# Designing a minibinder for a Pseudobutyrivibrio amidase

The target is a nicotinamidase-related amidase from Pseudobutyrivibrio.

Target sequence: MKILLVIDVQQRYLKNYKPDLVERVNNRIAEAIKKDIPVVYVRNTGRSGNDDNFDLAESLLIESDCVFKKRLPSAFSNADFEPFLNKMNVDTINVVGVDGRCCVSRTVMDALDRGYGVHLLMDAIEAHNDKFYYTELKTMEQNGAVAHMKLEKM

Starting binder sequence: MTRAEADRLLDELAEQYEVARRGPRAAKRRVLARAQAVVDLFESQFEWIEVQSDIHDLERLLR

Every structure and binding outcome described here comes from computer prediction, not from measurement.

## 1. What does R21→Q + I49→E do to the starting binder?

The pair is predicted to diminish binding, so the starting design remains the parent, on which further changes are made. There, binder R21 forms a salt bridge with target E136, and binder I49 rests against target P73 and C103. The variant cannot be placed reliably; losing the bridge or charging a nonpolar contact could be responsible.

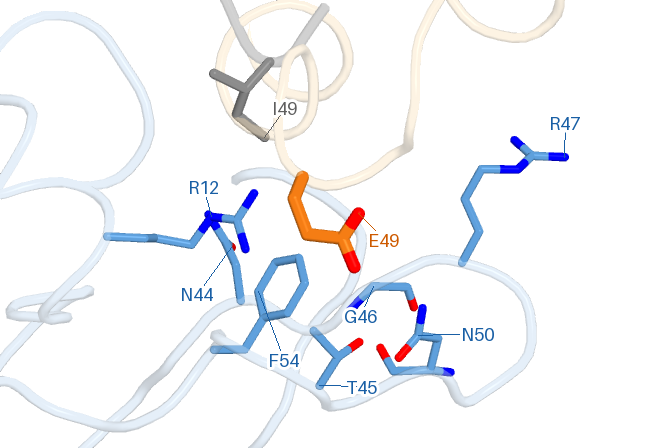
I49→E is overlaid on the parent's pose near target R12, R47 and F54, with the old side chain gray, the new one orange and target residues blue. Dashes in these pictures mark polar contacts in a single prediction; the text counts only contacts that most of the models share.

## 2. How does E15→K + E43→A fare?

This variant is expected to be a weaker binder and is dropped. In the parent, E15 pairs with target K131, and loop residue E43 with target R47 and R71. Reversing one charge and removing the other plausibly costs these attractions, though no dependable bound structure emerges.

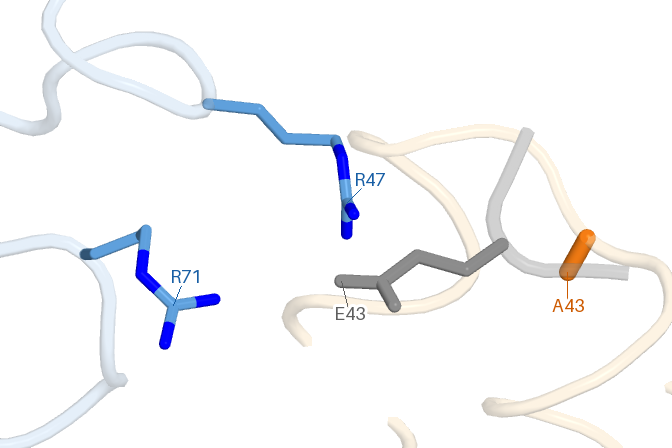
E43→A is shown on the parent's pose beside target R47 and R71.

## 3. What follows from E15→Q + I49→P?

The combination is predicted to be harmful, and the parent stays. Glutamine cannot keep the salt bridge to target K131, while proline may distort binder helix 3 where it meets target P73 and C103. Both explanations are inferences, since the variant's placement is uncertain.

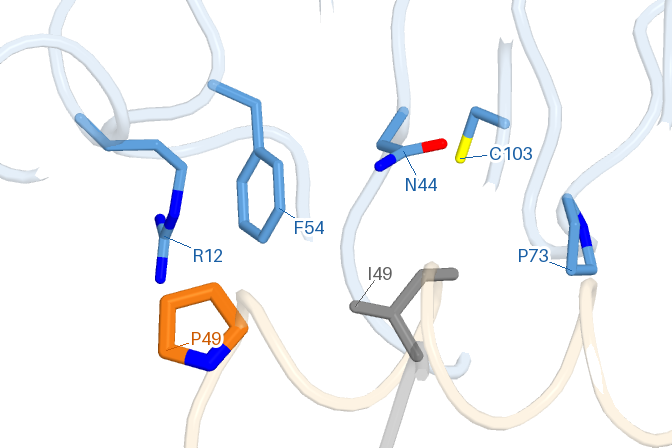
I49→P is laid onto the parent's pose near target F54, P73 and C103.

## 4. What about R21→Q + I49→V?

These changes are predicted to diminish binding and are discarded. Valine is nonpolar but offers target P73 and C103 less surface than isoleucine, and glutamine gives up the charge pairing with target E136. Either could matter, and the variant has no convincing docked arrangement to inspect.

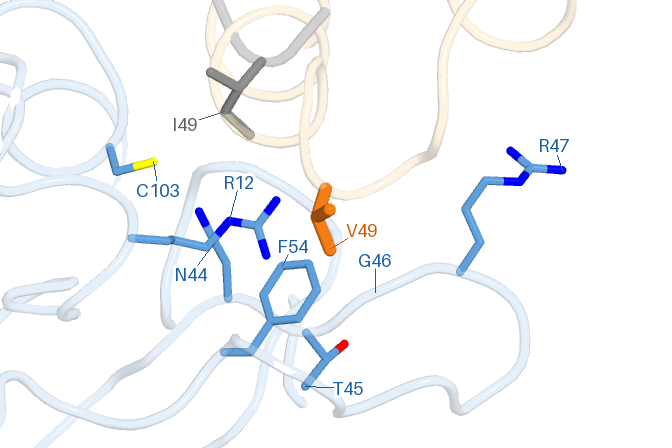
I49→V is superimposed on the parent's pose near target R47, F54 and C103.

## 5. What is the effect of D7→E + V31→A?

A weaker binder is expected, so neither change is kept. Binder D7 in helix 1 and V31 in helix 2 have no steady contact with the target, yet the variant loses its well-defined placement. The contacts do not explain this; the starting complex may simply be easy to unsettle.

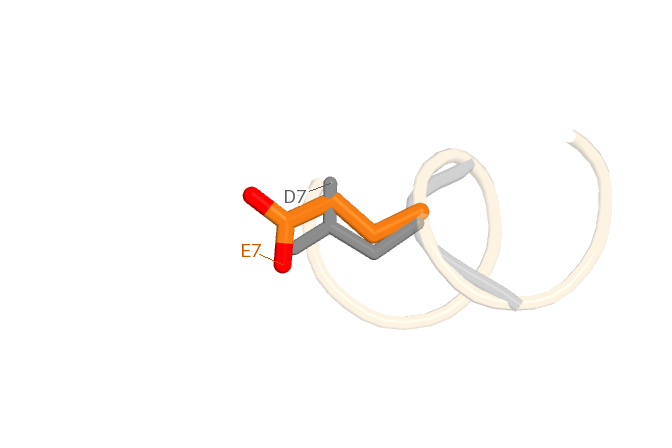
D7→E appears on the parent's pose, with no target residue close enough to draw.

## 6. What happens with E18→I + Q45→D?

The pair is predicted to boost binding greatly, and this variant becomes the parent. In binder helix 1, E18 bridged to target R101 but lay near the like-charged target E136. Isoleucine instead nestles against target F132 and T135. In binder helix 3, Q45 had no lasting contact, whereas D45 forms a salt bridge with target R12, which binder E47 relinquishes.

Binder D11, Y17 and R21 also gain polar contacts with target K131, E136 and T139, respectively. Less repulsion, better nonpolar packing and the new charge pair may all contribute.

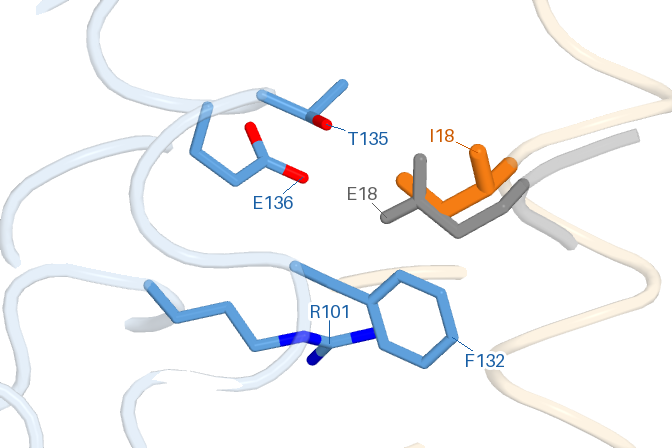
E18→I is shown among target R101, F132, T135 and E136.

## 7. How does the binder respond to E15→I + W48→D?

The changes are predicted to be very harmful and are rejected. The parent's E15 pairs with target K131 and touches target F132, while its W48 lies against target R47 and R71. Aspartate complements arginine in charge but lacks tryptophan's broad ring. Losing that ring or the bridge may explain why no reliable complex is found.

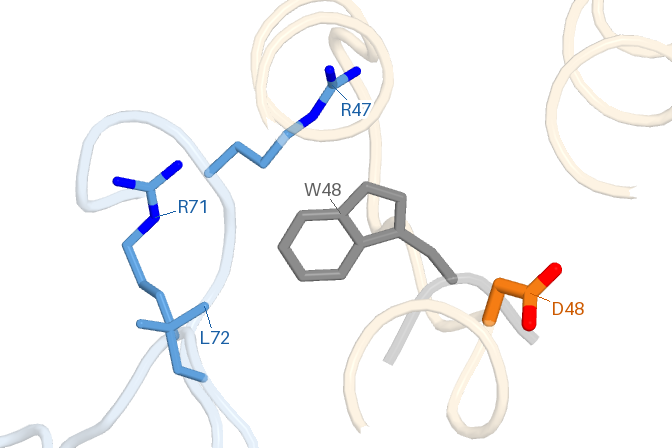
W48→D is drawn with target R47, R71 and L72.

## 8. Where does S44→W + S53→W lead?

It leads to what is expected to be a much weaker binder, so the parent stands. Binder loop residue S44 has a backbone hydrogen bond with target R47, and binder S53 fits among target P73, C102 and R106. Tryptophan may be too bulky, especially at the latter site, but the variant's position is too uncertain to tell.

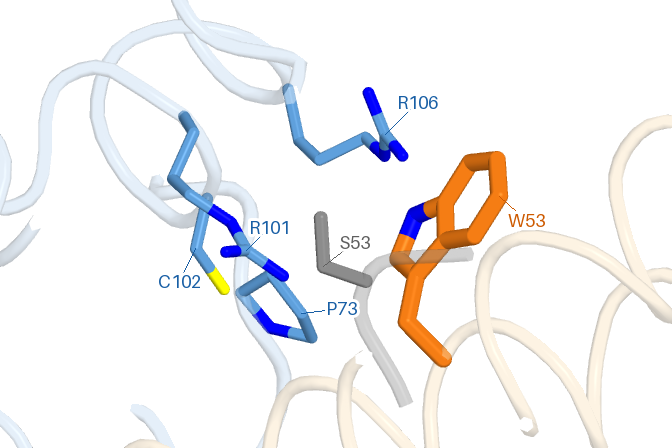
S53→W is shown with target P73, R101, C102 and R106.

## 9. What comes of A14→V + Y17→E?

The pair is predicted to be harmless but brings no gain and is not adopted. In binder helix 1, valine touches target F132 as alanine did. Binder Y17's hydrogen bonds to target R106 and E136 give way to a negative charge near E136, and contacts with target T139 and R101 are lost elsewhere. The contacts leave unclear why this costs so little.

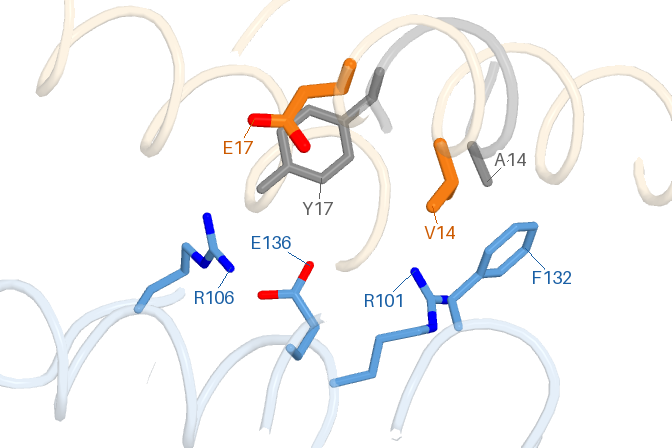
A14→V + Y17→E appears beside target R101, R106, F132 and E136.

## 10. How does Y17→F + D54→Y compare with the parent?

This combination is predicted to be helpful and is carried forward. Lacking the hydroxyl, binder F17 only grazes target R106 and E136. In helix 3, binder Y54 replaces a salt bridge to target R101 with a hydrogen bond. Binder D40 gains a salt bridge and a backbone hydrogen bond with target R47, as binder E43 and S44 lose their backbone bonds to it. Binder S53 adds a backbone bond with target R106. The benefit may lie in this wider adjustment, and neither change can be credited alone.

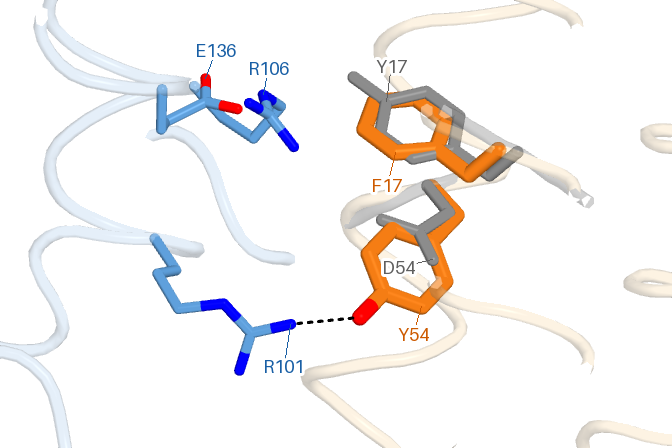
Y17→F + D54→Y is shown with target R101, R106 and E136.

## 11. What does D11→E + D40→E do?

Predicted binding stays about level, and the parent is retained. Both binder side chains lengthen while keeping their charge. E11 forms a salt bridge with target K131, which D11 only brushed; E40 keeps the bridge to target R47 but loses the backbone hydrogen bond. Gain and loss may cancel.

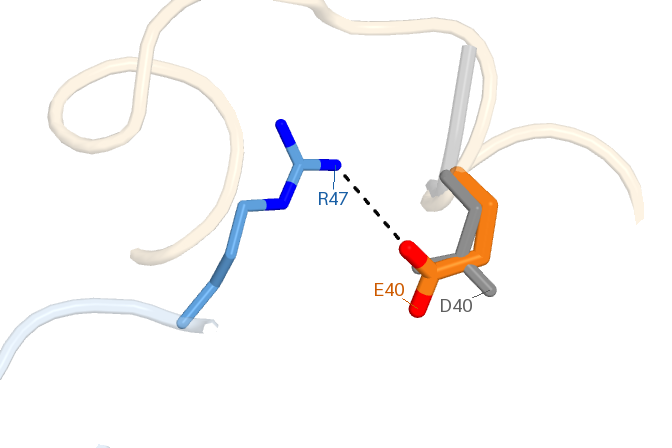
D40→E is drawn next to target R47.

## 12. What results from F17→Y + R21→K?

The changes are predicted to be neutral and are left behind. Binder Y17 recovers its hydrogen bonds to target R106 and E136. Binder K21 keeps arginine's bridge to target E136 but not its contact with target T139. Salt bridges to target K131 and R106 also disappear, perhaps offsetting the restored bonds.

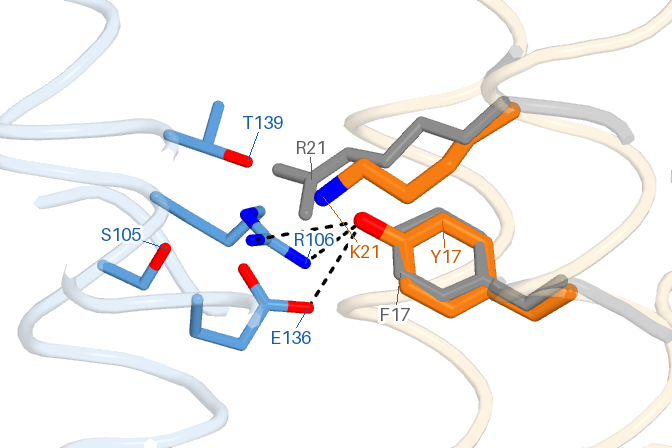
F17→Y + R21→K appears with target S105, R106, E136 and T139.

## 13. How does E50→M + Q52→R turn out?

An equally good binder is expected, so the parent continues. In binder helix 3, M50 exchanges glutamate's salt bridge with target R101 for packing against R101 and H128, still touching target C102. Binder R52 lies along target L72 and P73 as glutamine did. Binder F46 loses contact with target Y13, N16 and Y17, but the new packing may compensate.

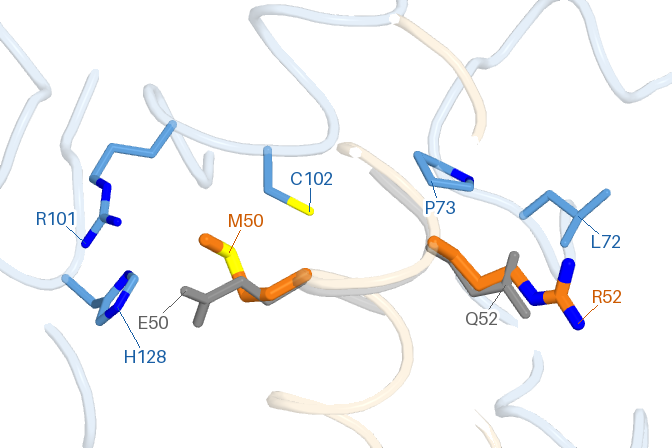
E50→M + Q52→R is shown with target L72, P73, R101, C102 and H128.

## 14. What is the outcome of K28→P + V38→A?

The pair is predicted to diminish binding and is set aside. Neither position in binder helix 2 steadily touches the target, before or after. However, binder D40 loses both bonds to target R47, while binder S44 regains its backbone bond there. Proline or the smaller alanine might disturb the helix that positions D40.

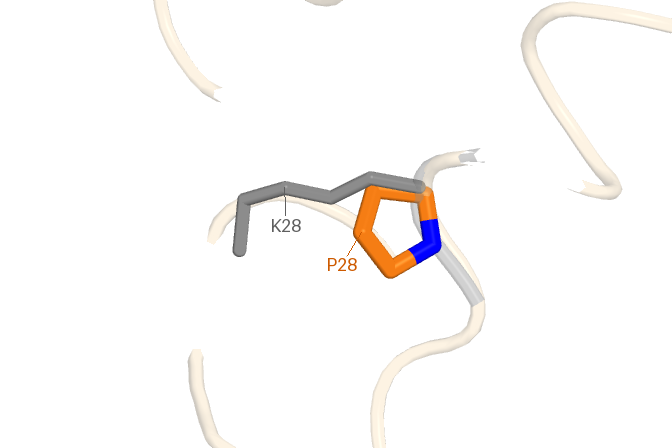
K28→P is shown with no target residue near enough to include.

## 15. What happens after F17→W + F42→M?

These changes are predicted to be harmless, with no advantage to carry forward. The larger ring of binder W17 reaches target F132 and E136, but binder R21 loses its contacts with target E136 and T139, possibly an even trade. Binder loop position 42 keeps its backbone hydrogen bond to target R47, which need not depend on the side chain.

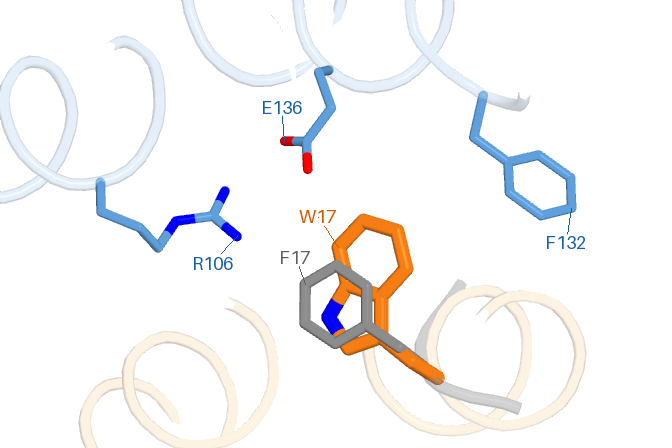
F17→W is drawn beside target R106, F132 and E136.

## 16. How does V39→D + Q52→R perform?

Binding is predicted to be essentially unchanged, and the parent is kept. Binder position 39 only skims target R47, even with a complementary charge. Binder R52 retains contact with target P73 but not L72, and binder D40 releases target R47. Those D40 bonds therefore seem dispensable, which weakens them as the explanation for round 14.

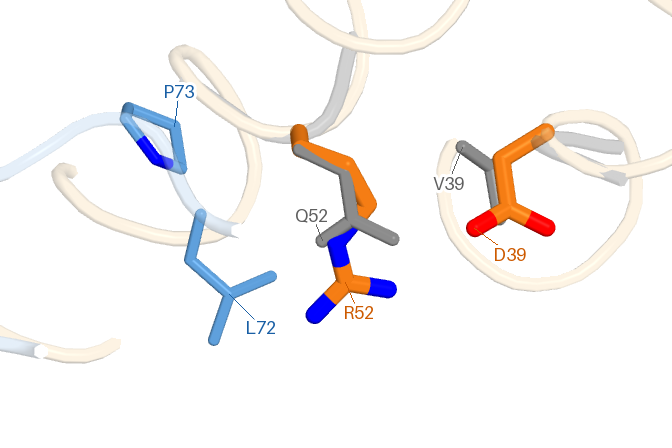
V39→D + Q52→R is shown with target L72 and P73.

## Which design comes out best?

The round 10 design, carrying Y17→F + E18→I + Q45→D + D54→Y, is expected to be a far stronger binder than the starting one.

Final binder sequence: MTRAEADRLLDELAEQFIVARRGPRAAKRRVLARAQAVVDLFESDFEWIEVQSYIHDLERLLR

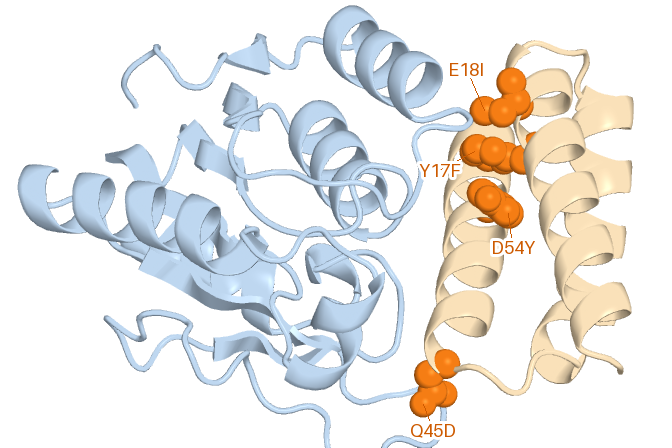
The whole final complex shows the target in pale blue and the binder in pale orange, with side chains that differ from the start as orange spheres.

## What does this target want from a binder?

On binder helix 1, the predictions favor nonpolar I18 against target F132 and T135, flanked by an acid at 15 for target K131 and a base at 21 for target E136. Binder position 17 accepts varied side chains.

On binder helix 3, they favor acidic D45 for target R12, aromatic W48 against target R47 and R71, nonpolar I49 and small S53 near target P73, and a hydrogen-bonding Y54 for target R101. Binder H56, D57 and R60 add polar pairings with target D110, R106 and D113, though they were never varied.

The predictions argue against removing the binder's acid at 15, replacing its W48 or I49, crowding positions 44 and 53, or putting proline in its helices. Because every round paired its changes, each single-position preference remains an inference.